The target was a bacterial molybdopterin dinucleotide-binding domain-containing protein.

Target sequence: MTITGILNTARTLKQGATMHIAKDAPEYLEAISYVGISEDDLDKAGLVEGDNVKIVSPYGEAVVEVKKMDVQSASFFMPLSYIANRLVSAETHGTGVPGFKNTEVTITKA

Starting minibinder sequence: SESEEEERERIKEQFRIHMAVLKQDALELLEELPLTKEELEELRKLVREYMKEAKEEFEKVIGDDEDIEDYYNEILEEVEELFDEALNQ

Backbone model:
């Protein structure tokens, strides 16, 4: 039960609103430690919102929680953070906007 | 070419996702937090800033695009309505 698609990352409003909270606080971790997946792709993978998943790219891997999102099939979203930076090319690190390189990832239940 | 057209469509979808996430975060923060009027105004300013920065960055990559402009304006209107409602309470 593996799904494949393109990872999209961007700075989120919740990250901006929680910038004053300690980086190890649960509220901050919840704001950055997820991957948004379409309902169709969740069904294909046998996943439900709140499940833990492993995401693998050519650059690395991470384990995060699943959120259901209104995205197209084979498109995934993560907040831009040190977690997402494990998965994407270094040239997208440190920007406040989404990287424009296609980062292909595979996602499996953790 | 076909390769450029495919990349252009992926970039536009990336923009759509970014705008949708900004709006969804705003909605959730407004529902979950007892924000003061000053905090609401700061959050409104922040979401405007993030939306504008995103639009400008996408335009650097794909140039002016009618779909980008239309979607940006649609989401901005919806976001402004969310904050107008919150400030009337």
């Amino acid at each position: 039960m593996t799904i494949t698609g393109i990872l999209n990352t961007a700075r989120t409003l919740k990250q901006g609103a929680t910038m004053h909270i300690a980086k190890d606080a649960p509220e901050y971790l919840e704001a950055i430690s997820y991957v948004g997946i379409s309902e169709d792709d969740l069904d294909k993978a046998g996943l439900v919102e709140g499940d833990n998943v492993k995401i693998v790219s050519p650059y690395g891997e991470a384990v995060v929680e699943v959120k259901k999102m209104d995205v197209q099939s084979a498109s995934f979203f993560m907040p831009l953070s040190y977690i997402a930076n494990r998965l994407v090319s270094a040239e997208t690190h440190g920007t406040g906007v989404p990287g424009f390189k296609n980062t292909e990832v595979t996602i499996t239940k953790a | 070419s076909e390769s450029e057209e495919e990349e252009r469509e992926r970039i536009k979808e990336q923009f759509r996702i970014h705008m949708a996430v900004l709006k969804q975060d705003a909605l959730e923060l407004l529902e979950e937090l007892p924000l003061t009027k000053e905090e609401l105004e700061e959050l409104r300013k922040l979401v405007r800033e993030y939306m504008k920065e995103a639009k400008e960055e996408f335009e650097k990559v794909i140039g002016d695009d009618e779909d980008i402009e239309d979607y940006y304006n649609e989401i901005l209107e919806e976001v402004e309505e969310l904050f107008d409602e919150a400030l009337n309470q």

All structures and outcomes here were predicted by computer, and none was tested in the lab.

The first variant, Y50A in the binder's second helix, was expected to reduce affinity. The tyrosine had rested against target residues R11, T12, L13 and G16, whereas alanine made no lasting contact. Binder L46 and F58 also lost packing, which suggested that the large ring both covered the target and supported the interface around it.

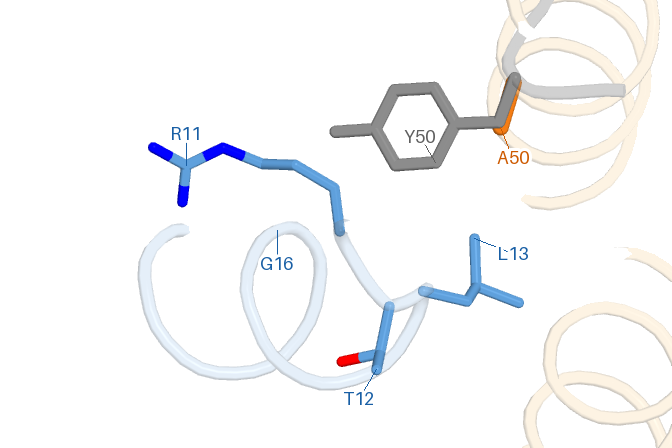
Binder substitution Y50A near target R11, T12, L13 and G16, with the old side chain in gray, the new one in orange and target residues in blue. Dashes in these pictures mark polar contacts in a single prediction; only those that persist from model to model count as bonds in the text.

D25A, in the binder's first helix, brought a large predicted loss. The aspartate had packed against target L13 and K14 and hydrogen-bonded to their backbone. With alanine, the binder could no longer be placed on the target with confidence. A carboxylate is a good partner for backbone NH groups, so the substitution probably removed an anchor.

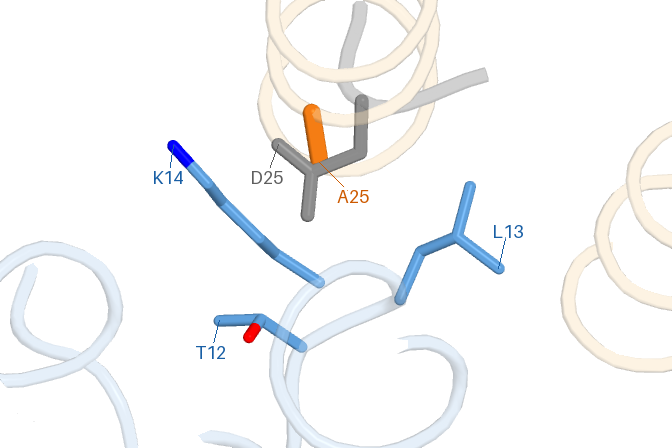
Binder D25A beside target T12, L13 and K14.

L46F, in the second helix, was inferior by the score. Phenylalanine kept the leucine's contacts with target L13 and G16 and also reached H20. Other contacts shifted: binder Y50 gained backbone hydrogen bonds but stopped packing against target R11, and binder L43 left target L13. The ring may have disturbed its neighbors more than its reach was worth.

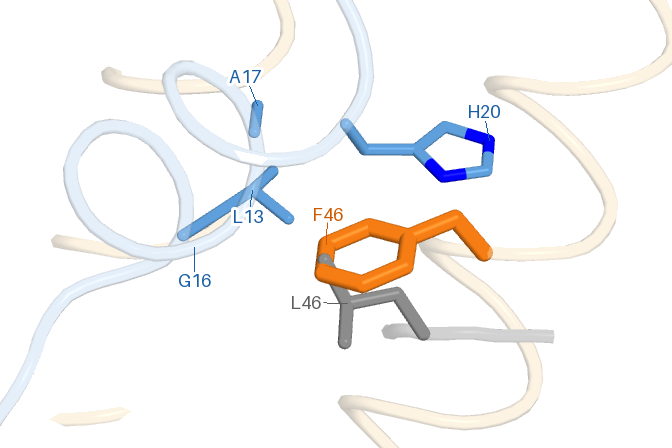
Binder L46F with target L13, G16, A17 and H20.

Further along that helix, E53I was expected to reduce affinity. The glutamate had formed a salt bridge with target R11, and isoleucine found no steady partner. No other contact changed, making the lost charge pair the likely cause.

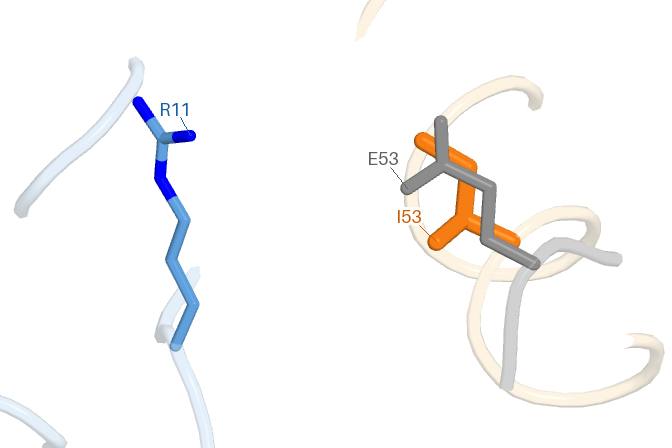
Binder E53I next to target R11.

D25E kept the negative charge on a longer side chain and gave a predicted loss. Glutamate still hydrogen-bonded to the backbone of target L13 and K14, and added packing against T12, but binder E28 stopped packing against target K14. The site seemed sensitive to length, with the shorter aspartate fitting better.

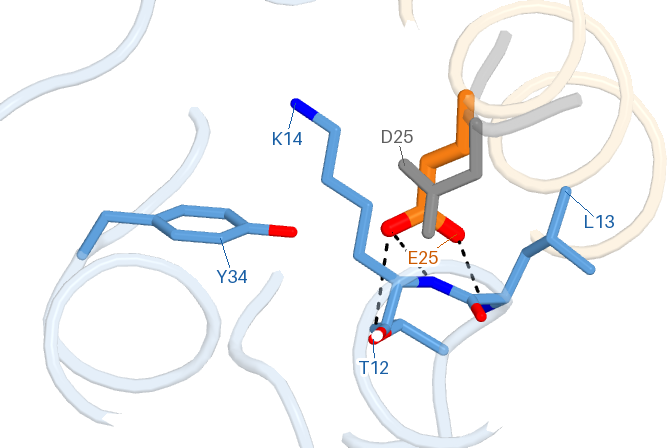
Binder D25E among target T12, L13, K14 and Y34.

The variant E13I, in the first helix, scored as inferior. Both side chains packed against target Q72. Elsewhere, binder H18 lost its hydrogen bond to the backbone of target R11, while binder E32 and L46 gained contacts. These mixed changes offered no clear explanation.

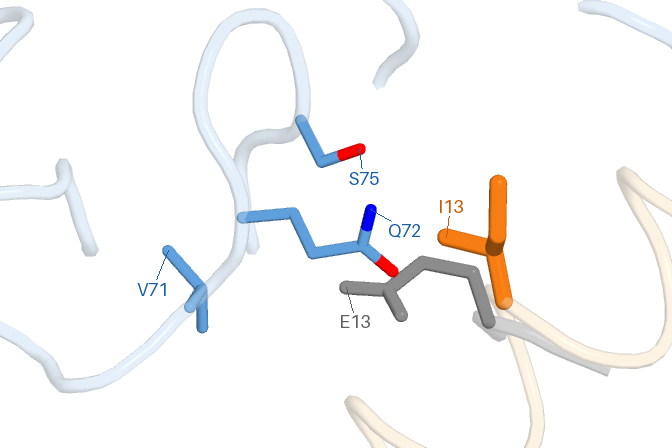
Binder E13I near target V71, Q72 and S75.

H18I, also in the first helix, was expected to enhance affinity. Histidine had packed against target A10 and hydrogen-bonded to the backbone of R11. Isoleucine gave up that bond, kept A10 and reached target P98. Alanine and proline offer a nonpolar surface, which probably suited a branched hydrocarbon better than a polar ring. This became the best design so far, and I18 was carried forward.

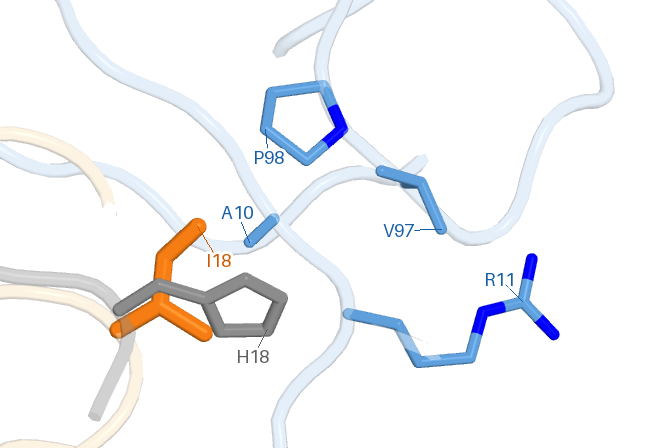
Binder H18I with target A10, R11, V97 and P98.

On that background, V21A produced a predicted loss. The first-helix valine had touched target T12, M69 and F77, but alanine reached only F77. A new hydrogen bond from binder Q14 to target N8 apparently could not make up for leaving this largely hydrophobic patch underfilled.

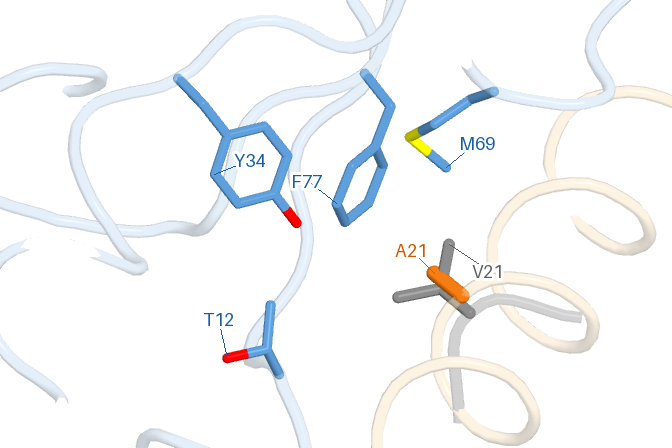
Binder V21A facing target T12, Y34, M69 and F77.

One helical turn away, I17T was expected to reduce affinity sharply. Isoleucine had packed against target V71 and F77. Threonine kept V71 and hydrogen-bonded to target S75, but lost F77. Binder Q14 again bonded to target N8, while binder R16 and V21 lost contacts with target D70 and T12, respectively. Nonpolar bulk seemed more valuable here than added hydrogen bonds.

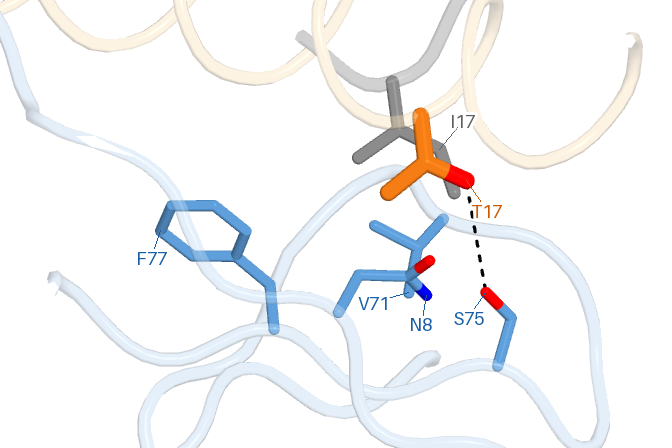
Binder I17T with target N8, V71, S75 and F77.

E28K, a charge reversal in the first helix, was far inferior by the score. In the best design so far, the glutamate packed against target K14 and formed salt bridges with K14 and K67. The lysine variant had no reliably predicted placement, plausibly because it removed the attraction and set a positive charge beside those lysines.

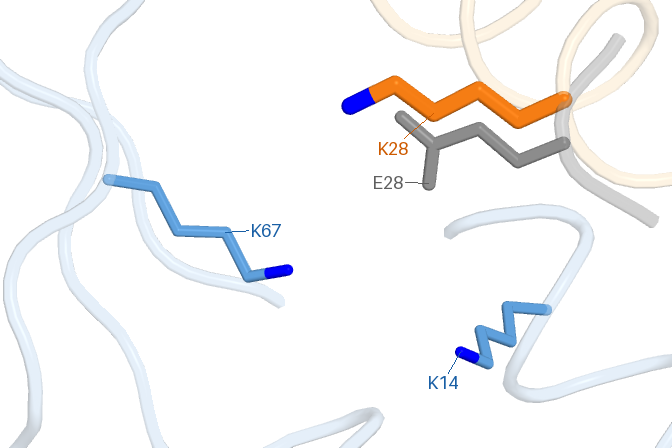
Binder E28K near target K14 and K67.

E28N likewise gave a large predicted loss, and its position on the target was also uncertain. Asparagine is neutral, so repulsion alone could not account for both results. The shared problem was more likely the missing glutamate, with the charge and reach to pair with target K14 and K67.

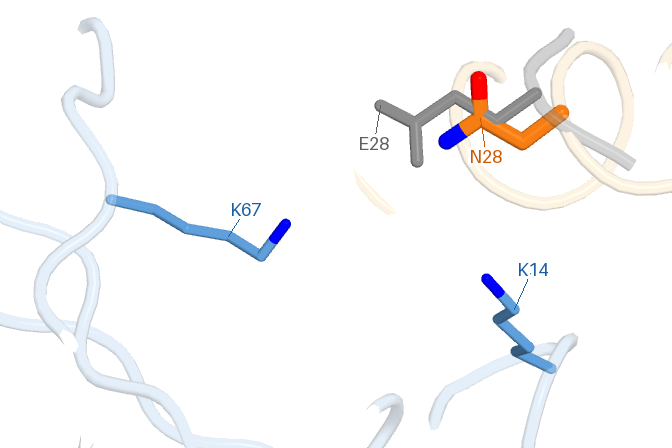
Binder E28N near target K14 and K67.

L22Q, in the first helix, gave a large predicted gain. Leucine had simply packed against target L13, whereas glutamine hydrogen-bonded to the backbone of target R11 and L13. Its amide can both donate and accept hydrogen bonds, which probably suited this exposed stretch of main chain. Binder E7 and Q14 also bonded to target N102 and N8, respectively, and binder L33 met target D24, although binder R16 and F58 lost contacts. Q22 joined I18 in the best design so far.

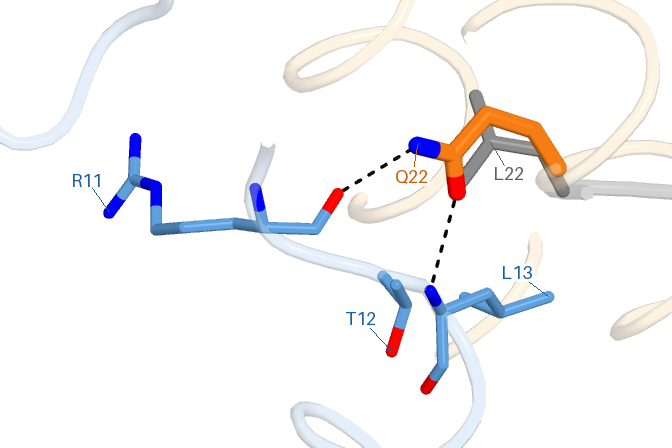
Binder L22Q alongside target R11, T12 and L13.

Added to that design, D25N was expected to reduce affinity. Asparagine kept the packing and backbone bonds with target L13 and K14, but lacked the hydrogen bond that aspartate now made to target T12. Contacts also shifted around target residues 20 to 24. Together with the alanine and glutamate variants, this suggested that both the charge and the length of aspartate mattered.

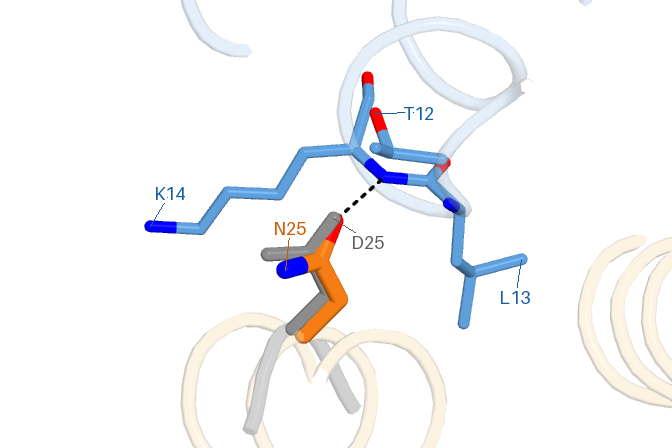
Binder D25N beside target T12, L13 and K14.

R10Q, early in the first helix, left predicted affinity about the same. Arginine had packed against target N102, which glutamine only grazed. Binder Q14 took over from E7 in hydrogen-bonding to that residue, perhaps a sign that this polar edge could be satisfied in several ways. R10 was retained.

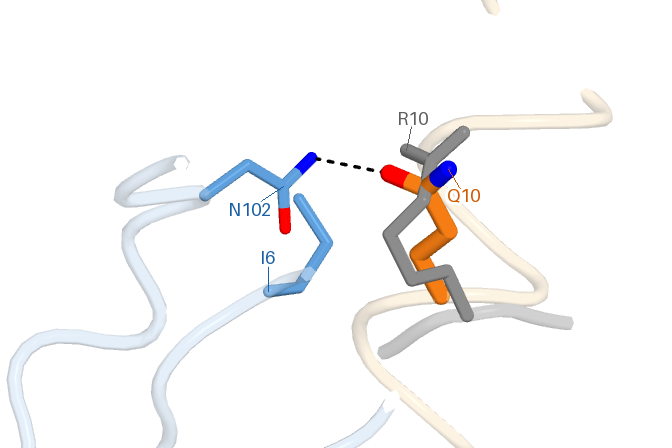
Binder R10Q near target I6 and N102.

F83N, in the binder's third helix, was expected to reduce affinity greatly. The phenylalanine had only brushed target L13, and asparagine made no steady contact. However, binder E7, P34 and E39 all lost contacts far along the chain. The ring may have helped hold the binder's helices in place, though the interface contacts alone could not establish that.

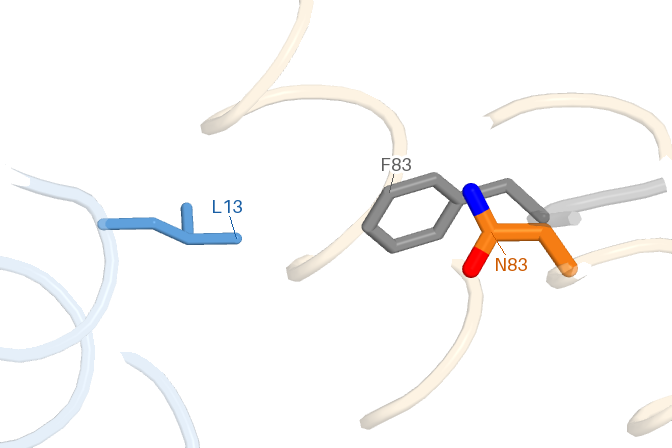
Binder F83N with target L13.

L43F, in the second helix, proved inferior by the score. Phenylalanine kept the leucine's packing against target A17 and I21 and added H20. Other contacts appeared too, but binder I18 left target P98, binder L29 left target K14, and the bond from binder E7 to target N102 disappeared. As at binder position 46, a ring may have displaced useful contacts.

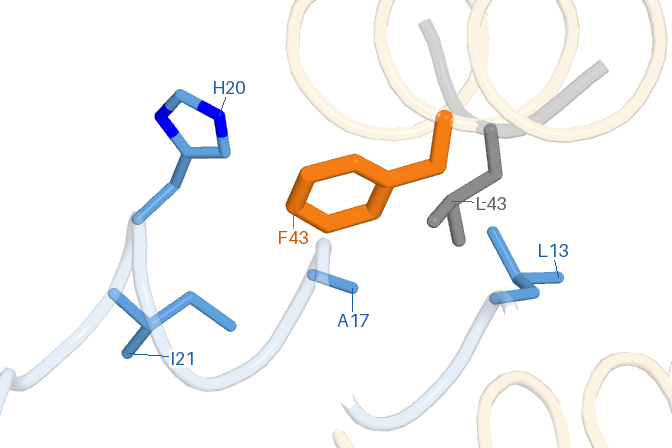
Binder L43F facing target L13, A17, H20 and I21.

L29W, in the first helix, caused a large predicted loss. Tryptophan touched the same target residues as leucine: L13, K14 and A17. Binder E32 and Y50 gained polar contacts, but binder E7, Q14 and V21 each lost an interaction. The bulky indole may have nudged the first helix out of position.

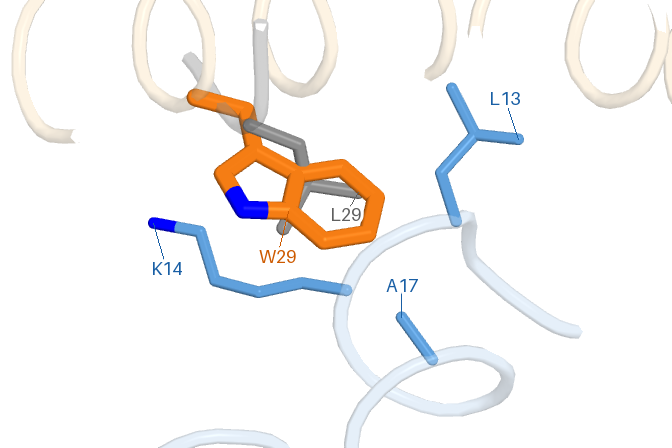
Binder L29W with target L13, K14 and A17.

F83L was expected to reduce affinity, though less severely than F83N. Leucine lost the ring's marginal touch on target L13. Binder P34 and E39 again lost contacts with target residues 22 to 24, while several second-helix residues settled against target I21. Both results fitted a structural role for a large hydrophobic residue, which leucine could partly fill.

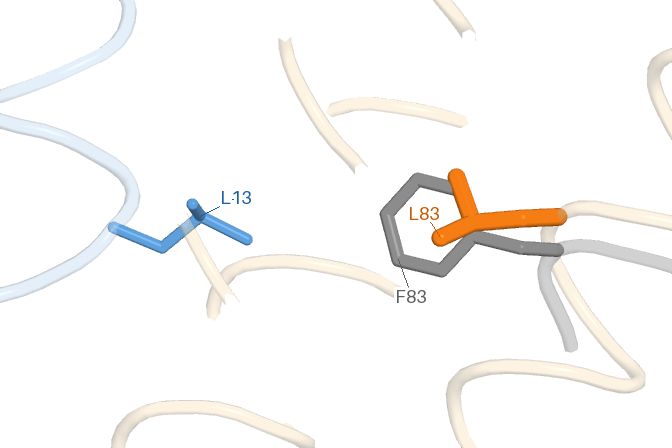
Binder F83L with target L13.

The best design overall carried just H18I and L22Q. It was far superior to the starting design by the score, and its interface was predicted with confidence.

Final sequence: SESEEEERERIKEQFRIIMAVQKQDALELLEELPLTKEELEELRKLVREYMKEAKEEFEKVIGDDEDIEDYYNEILEEVEELFDEALNQ

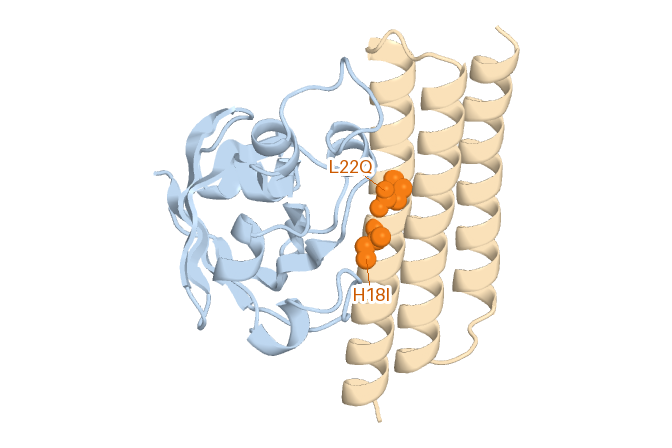
The final complex, with the target in pale blue, the binder in pale orange and the substituted side chains, I18 and Q22, as orange spheres.

The predictions favored a binder that met the backbone of target residues 11 to 14 with well-fitted polar groups: glutamine at binder position 22 and aspartate at 25. They also favored glutamates at binder positions 28 and 53, opposite target K14 and R11.

Around those anchors, the preference was for nonpolar side chains of the proper size. Binder I17 and V21 covered the patch formed by target M69, V71 and F77, and binder I18 bridged target A10 and P98. Leucines at binder positions 29, 43 and 46, together with the ring of Y50, covered the region from target R11 to I21. Binder E13 and F83 were worth keeping despite their modest direct contacts, while position 10 tolerated glutamine.

The predictions argued against removing or reversing the acidic charges, lengthening binder D25, shrinking the hydrophobic contacts, or replacing those leucines with aromatic rings. Extra contacts alone were a poor guide, and polar groups helped most where they met the target's backbone without costing important packing.